User: Here are a PilZ domain-containing protein, possibly just one domain of it, and a 72-residue minibinder.

Target: MGRFIPHPDDVPVELTLRKHACISRQRLHTISLGGMACNYHRAWRRGTALEVRMPTLGENACYNGYVAWCLRRKHGYLVGIAFIDEQTLFRARMSEQVCQIARYCHLHEPQAEQRQIEVLAQQWVEQHAAEFSHARVHQAFMQPALD

Starting binder: MSKKEKIIEQLDKIKPLGKNGEKLVDEVLELIEKPSKRPAEKMDEILEKYGISKKNQNLAARLIFWVYMKYQ

Computed backbone of the complex, before any changes:
Amino acid sequence: MGRFIPHPDDVPVELTLRKHACISRQRLHTISLGGMACNYHRAWRRGTALEVRMPTLGENACYNGYVAWCLRRKHGYLVGIAFIDEQTLFRARMSEQVCQIARYCHLHEPQAEQRQIEVLAQQWVEQHAAEFSHARVHQAFMQPALD
Amino acid sequence: MSKKEKIIEQLDKIKPLGKNGEKLVDEVLELIEKPSKRPAEKMDEILEKYGISKKNQNLAARLIFWVYMKYQ
Repeated sequence: MGRFIPHPDDVPVELTLRKHACISRQRLHTISLGGMACNYHRAWRRGTALEVRMPTLGENACYNGYVAWCLRRKHGYLVGIAFIDEQTLFRARMSEQVCQIARYCHLHEPQAEQRQIEVLAQQWVEQHAAEFSHARVHQAFMQPALD
Repeated sequence: MSKKEKIIEQLDKIKPLGKNGEKLVDEVLELIEKPSKRPAEKMDEILEKYGISKKNQNLAARLIFWVYMKYQ
């Protein structure tokens, strides 16, 4: 069973219903690949088709997925999102890592200009490359038992 | 400067690629943009093919995608 990588609470994420999507057998298959986990202010029904946007990365950071699970938290919900195929998961995970790098740079040098951000991102990845390997992804959001 | 040229520039900081820089980037862009099976493994295979060490493959992949997302 794959991992659901936590999205930082202080980086914007937008979840939008995909009204024209149909349930497919491919979608059921991709739940086992894992996905993304994010805190959200409202609940989403399992199986709901979503579009995930990461506006920090621009308009093209937009990924089709569906709700794999949704857990009530003390303040809101933790939503597990699977993606429609392996390619979408790959792109979404790369975008998530870029968000985490950008967040790191912002927290440590909030006044950095774009070129400084590129240098800081390279430095950050050099320091944390092993943490972003397939084996080193944070595991706080292991897939819960469904049913 | 084009998206390809920017990606080559960042990769040269990790490993000078010479004539192979454009070929590497063409393969990576195809992987990112076209549906494929096991794309994370294929990314590592491409980077290994062009001589980027296992130590640097995660760094290279993250820099490629960073530039790709920023210079669309």

How does the binder sit?

Model: Every structure and outcome here is computed, and none is measured. Binder helix 4 lies against the target's helices, with F65 on target R91, M94 and S95, and W66 on target V98, I101 and I117. Helix 3 covers target F90, while the end of helix 2 and the following loop hydrogen-bond to target Q87. Each mutant is compared with the reference, the best design so far.

User: What does R62T do? This helix 4 arginine touches target Q97, I101 and V125 and hydrogen-bonds to target F132's backbone.

Model: It is expected to enhance affinity and becomes the reference. Threonine still touches Q97 and I101 and hydrogen-bonds to Q97. A short polar side chain probably fits this partly hydrophobic site more easily.

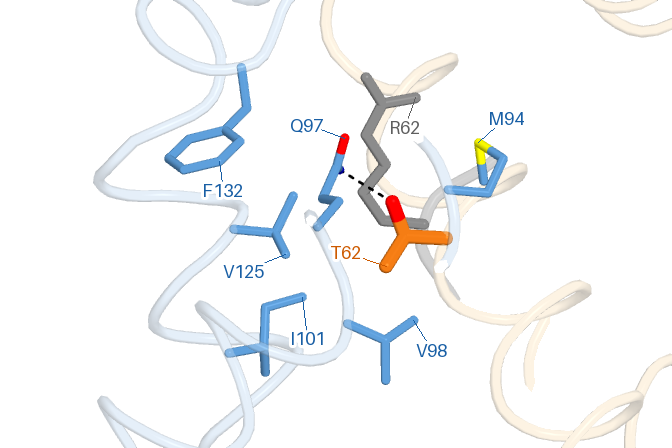
R62T (old side chain gray, new orange) with target Q97, I101, V125 and F132 (blue). In every panel, a dashed line is a polar contact in that particular model; the description keeps to bonds found in a majority of the models.

User: And Q10N with K34H? Q10, in helix 1, grazes target E118, and K34, in helix 2, grazes target Q87.

Model: The mutant ranks about the same and is not kept. N10 hydrogen-bonds to E118, while H34 stays marginal. An exposed hydrogen bond may add little over bonding to water.

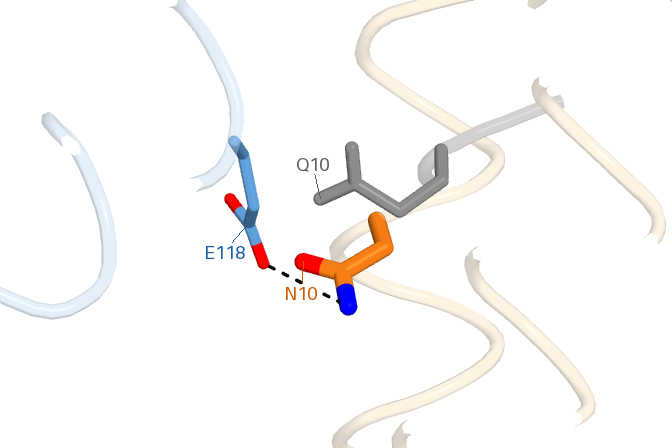
Q10N with target E118.

User: What about K37H and A40I? Loop residue K37 brushes target E86, and A40, in helix 3, rests on target F90 and H134.

Model: That is a large predicted loss. I40 touches target F90 and F141, and binder F65 loses target R91. Extra bulk at 40 may shift the binder, though H37, still hardly in contact, could contribute.

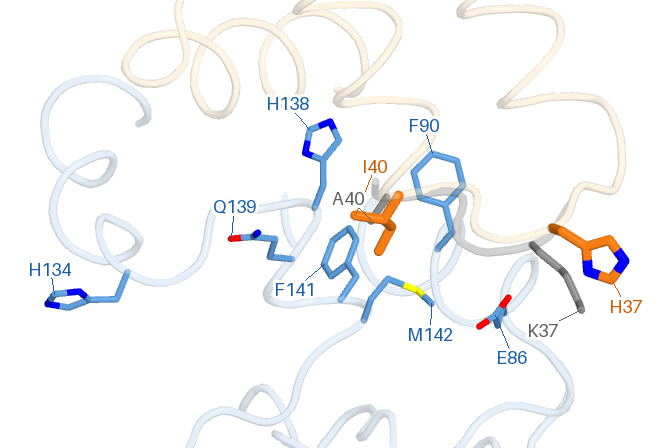
A40I and K37H with target E86, F90, H134 and F141.

User: How do K34D, P39H and F65H fare? K34 grazes target Q87, P39 in helix 3 touches target E86 and F90, and F65 lies on target R91, M94 and S95.

Model: They score far below the reference. The binder cannot be placed reliably, so there are no new contacts to read. Losing phenylalanine's hydrophobic ring is one possible cause.

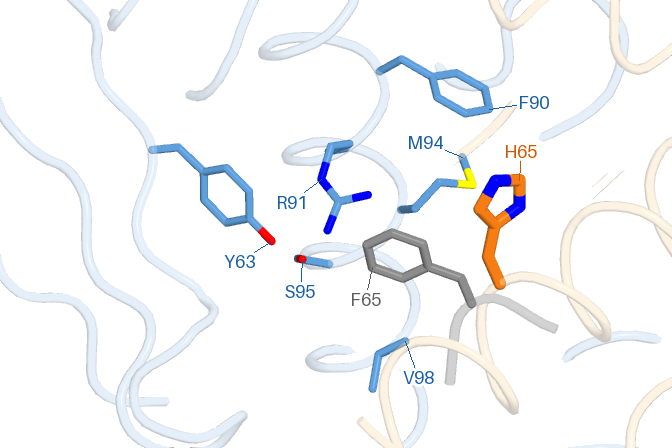
F65H with target F90, R91, M94 and S95.

User: What of D12N with L59K? D12, in helix 1, has no lasting target contact, and L59, in helix 4, touches target Q122 and V125.

Model: The pair is predicted to improve binding, and both are carried forward. K59 lies along target V125 and A129 and forms a salt bridge with target E126, while binder K6 pairs with target E118. N12 stays off the interface, but both mutations make the binder more positive, which may suit these glutamates.

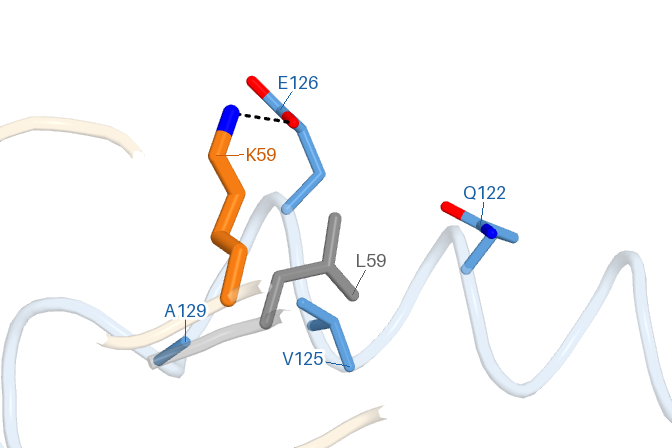
L59K with target Q122, V125, E126 and A129.

User: And L31H with M69F? L31, in helix 2, bonds through its backbone to target Q87, and M69, in helix 4, touches target A61 and V98.

Model: Predicted affinity is essentially unchanged, so the reference stays. H31 keeps the backbone bond. F69 adds target L57, N60 and S95, but binder I32 loses its bond to target R91.

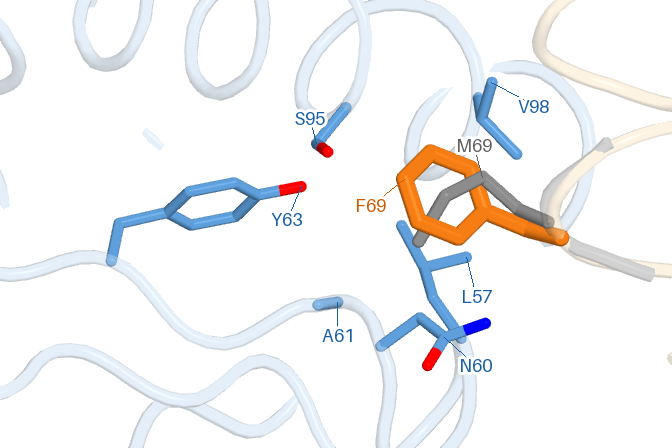
M69F with target L57, N60, A61, S95 and V98.

User: What does P35K do? This loop proline only skims target Q87.

Model: It scores level with the reference and is set aside. K35 forms a salt bridge with target D85, perhaps offset by binder S36 losing its hydrogen bond to Q87.

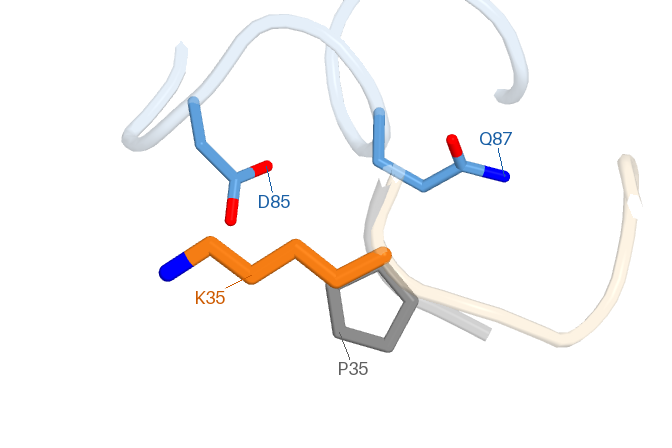
P35K with target D85 and Q87.

User: And P39S? The proline sits against target E86, Q87 and F90.

Model: It is expected to reduce affinity sharply. Serine keeps only F90, and binder L31, I32 and K34 lose their backbone bonds to Q87. In this setting, proline's rigidity may hold the neighboring stretch in place.

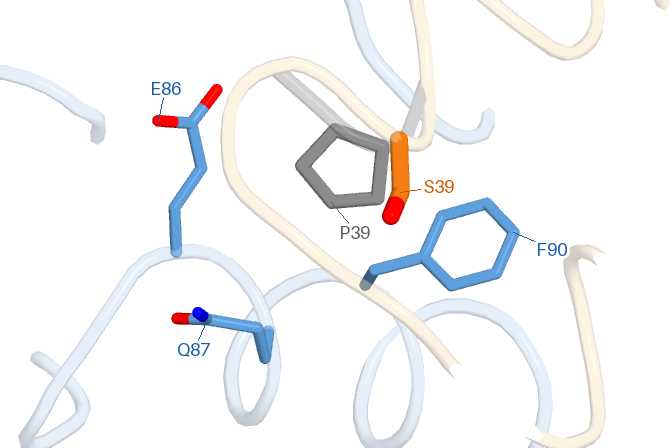
P39S with target E86, Q87 and F90.

User: What about K59Y? The lysine touches target V125 and A129 and pairs with target E126.

Model: This mutant ranks worse. Tyrosine keeps V125 and A129 but cannot form the salt bridge, suggesting that charge matters here beyond hydrophobic contact.

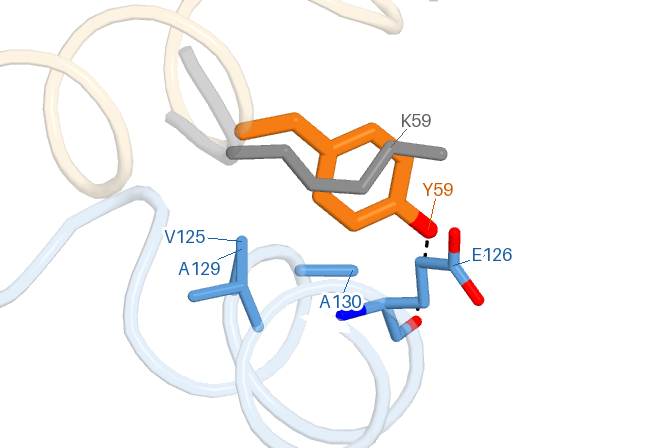
K59Y with target V125, E126 and A129.

User: How about A40L and M69Y? A40 rests on target F90, and M69 on target A61 and V98.

Model: They are predicted to impair binding severely. L40 still touches F90, Y69 hydrogen-bonds to target Y63 and S95, and binder W66 loses target E118. Crowding at 40 is plausible, as is the cost of burying tyrosine's hydroxyl.

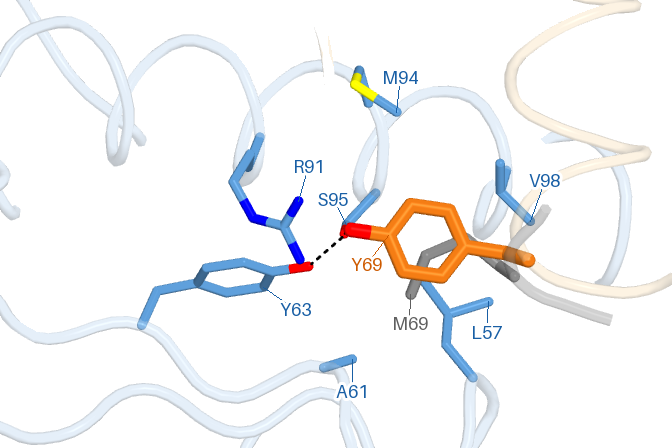
M69Y with target Y63, M94, S95 and V98.

User: And R38K, D44N and L63Q? Loop residue R38 brushes target E86, D44 in helix 3 has no lasting contact, and L63 in helix 4 touches target Q122 and V125.

Model: There is no clear predicted change, and none is kept. K38 stays marginal, N44 hydrogen-bonds to target H134, and Q63 retains only V125. Gains and losses may cancel.

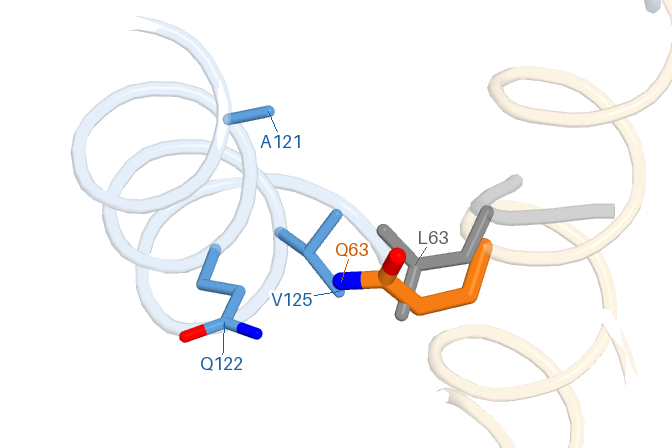
L63Q with target Q122 and V125.

User: What does K70M do? This helix 4 lysine hydrogen-bonds to target Q114.

Model: It brings a predicted gain and becomes the reference. Methionine settles against target L57 and V98. Covering these hydrophobic side chains probably outweighs an exposed hydrogen bond.

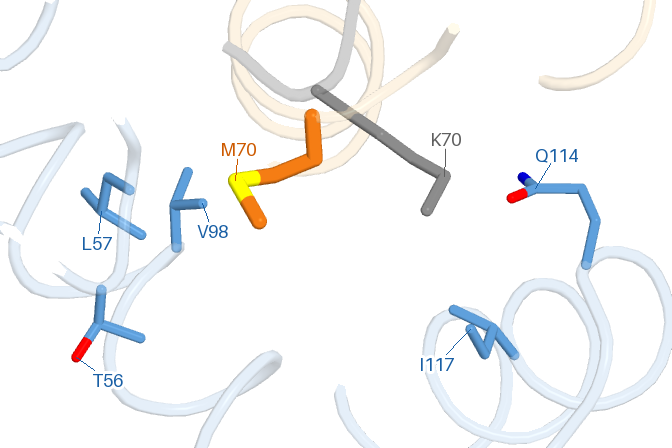
K70M with target L57, V98 and Q114.

User: And F65L? The ring lies across target F90, R91 and M94.

Model: The mutant ranks far worse. Leucine reaches only M94, so hydrophobicity alone seems insufficient without the broad aromatic face.

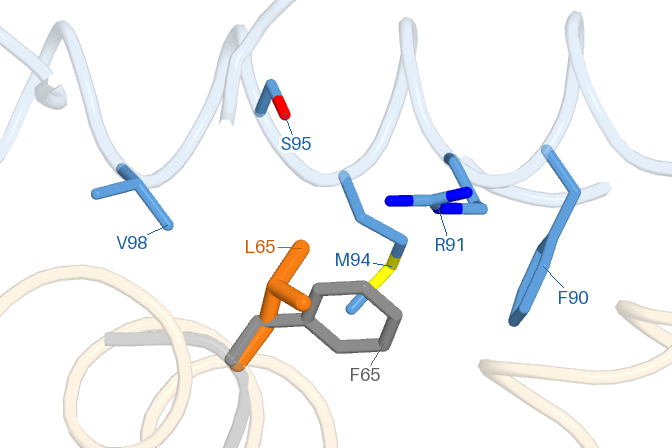
F65L with target F90, R91 and M94.

User: What about P35K now that M70 is present? The proline still skims target Q87.

Model: Expected affinity hardly moves, and the reference stands. As before, the salt bridge to target D85 comes with the loss of binder S36's bond to Q87.

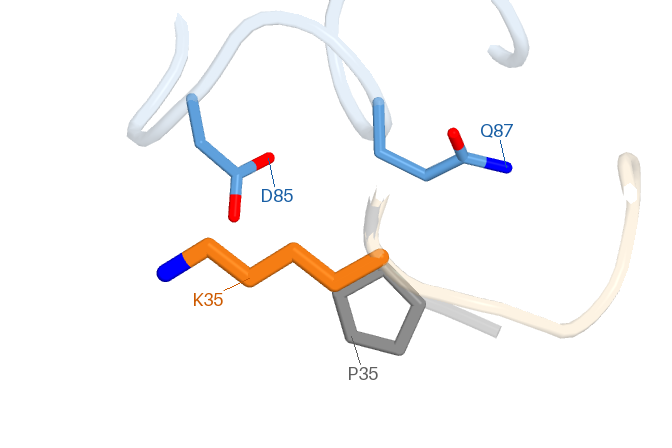
P35K with target D85 and Q87.

User: And P35K, P39S and Q57Y together? P35 skims target Q87, P39 touches target E86, Q87 and F90, and Q57, in helix 4, has no lasting contact.

Model: This mutant scores above the reference and replaces it. S39 touches Q87 and F90, K35 lies against target R91 despite their like charges, and Y57 makes no stable contact. Binder A61 gains target M94, while L31, I32 and K34 lose their backbone bonds to Q87. The contacts don't explain the result. Removing both prolines may let the loop resettle, but no single mutation can take the credit.

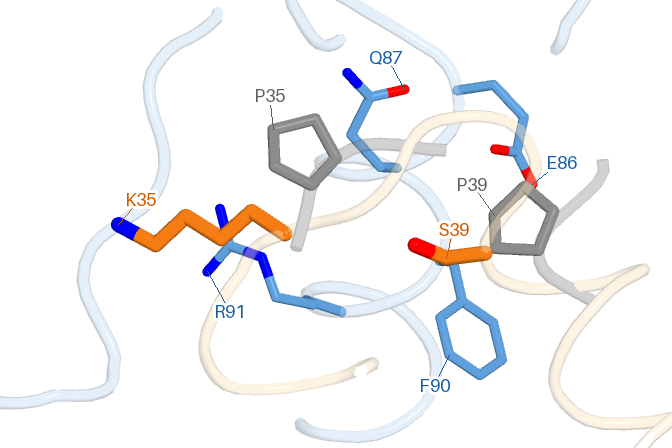
P39S and P35K with target E86, Q87, F90 and R91.

User: What does M69F do alone? The methionine now touches target L57, A61 and S95.

Model: It ranks about the same, so methionine stays. The ring adds target N60 and V98, suggesting that there is room here but little reward for filling it.

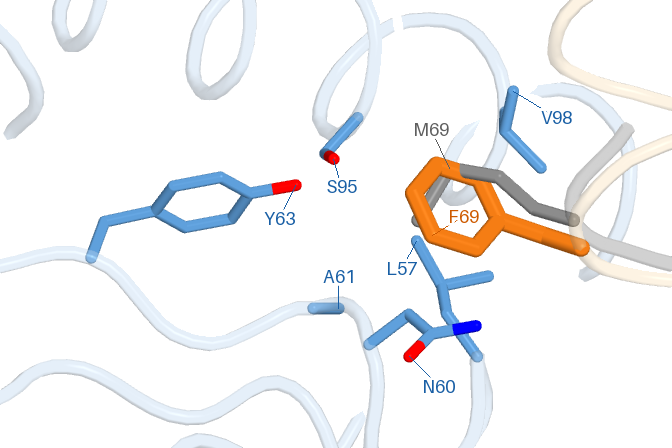
M69F with target L57, N60, A61, S95 and V98.

User: What of R38S, A40M and N58D? R38's backbone bonds to target E86, A40 rests on target F90, and N58, in helix 4, hydrogen-bonds to target Q97, S133 and the A129 backbone.

Model: The predicted loss is large. S38 touches F90, M40 touches F90 and target M94, and D58 stays near A129 and S133 without the hydrogen bonds. Aspartate lacks asparagine's amide donor, which may matter, as may bulk at 40.

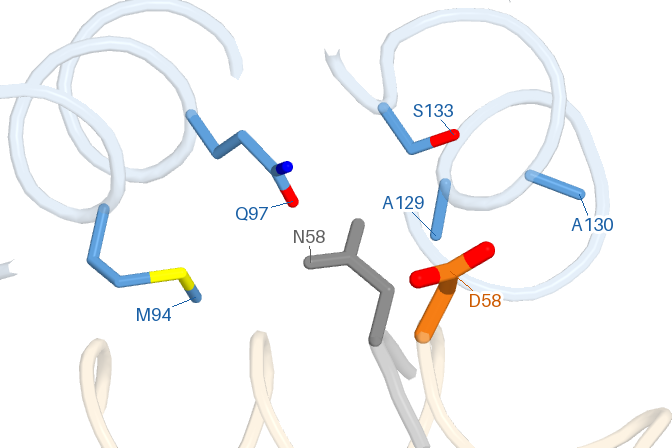
N58D with target Q97, A129, A130 and S133.

User: And A40E? The alanine's partner is target F90.

Model: It is expected to reduce affinity greatly. Glutamate still touches F90, and its charge may be unwelcome there. Since every larger residue at 40 appears in a much poorer mutant, limited space is the likeliest common cause.

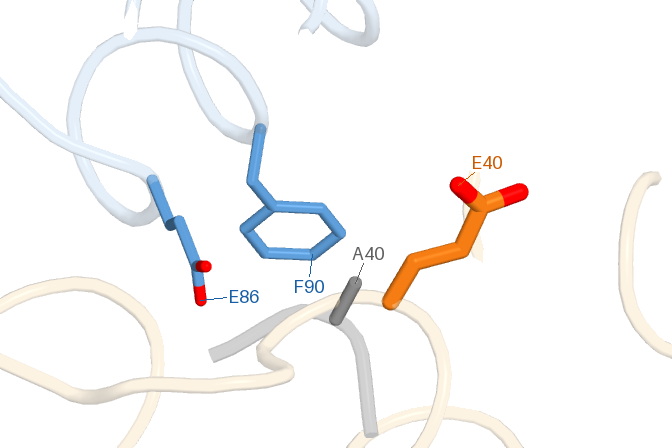
A40E with target E86 and F90.

User: How about K13E, K59R and F65V? K13, in helix 1, touches target Q122, K59 touches target V125 and pairs with E126, and F65 spans target F90, R91 and M94.

Model: The mutant scores far below the reference, and its placement is too uncertain to give contacts. Given F65L, losing the ring is a likely cause, so arginine at 59 cannot be judged.

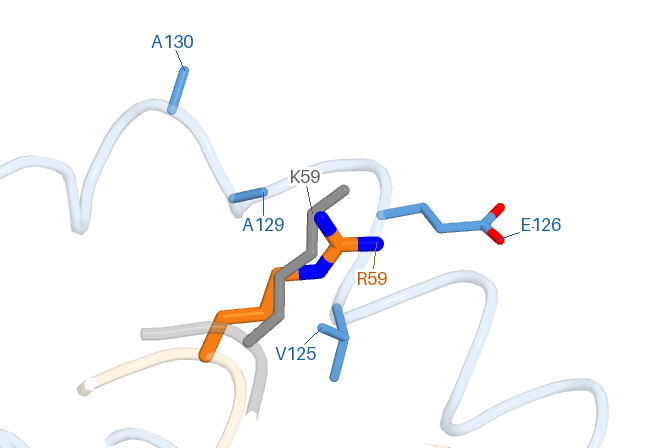
K59R with target V125, E126 and A129.

User: Which design is best overall?

Model: The one carrying D12N, P35K, P39S, Q57Y, L59K, R62T and K70M ranks far better than the start, with a confidently predicted interface.

Final binder: MSKKEKIIEQLNKIKPLGKNGEKLVDEVLELIEKKSKRSAEKMDEILEKYGISKKNYNKAATLIFWVYMMYQ

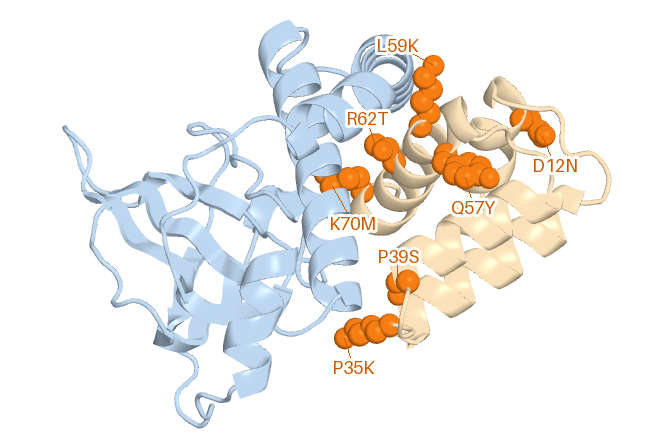
The final complex, with the target pale blue, the binder pale orange and side chains that differ from the start as orange spheres.

User: What does this target want from a binder?

Model: The predictions favor an interface carried by helix 4. That means phenylalanine at 65 across target F90, R91 and M94, a short polar threonine at 62 for target Q97, lysine at 59 for target E126, and methionine at 70 on target L57 and V98. Position 69 accepts methionine or phenylalanine. Binder W66, against target V98, I101 and I117, looks central but is never varied, and N58's hydrogen bonds look useful, though they are not tested alone. On helix 3, alanine at 40 suits target F90.

The predictions argue against enlarging 40, shrinking 65, losing the positive charge at 59, or replacing P39 with serine on its own. Extra polar contacts at the rim bring little predicted benefit.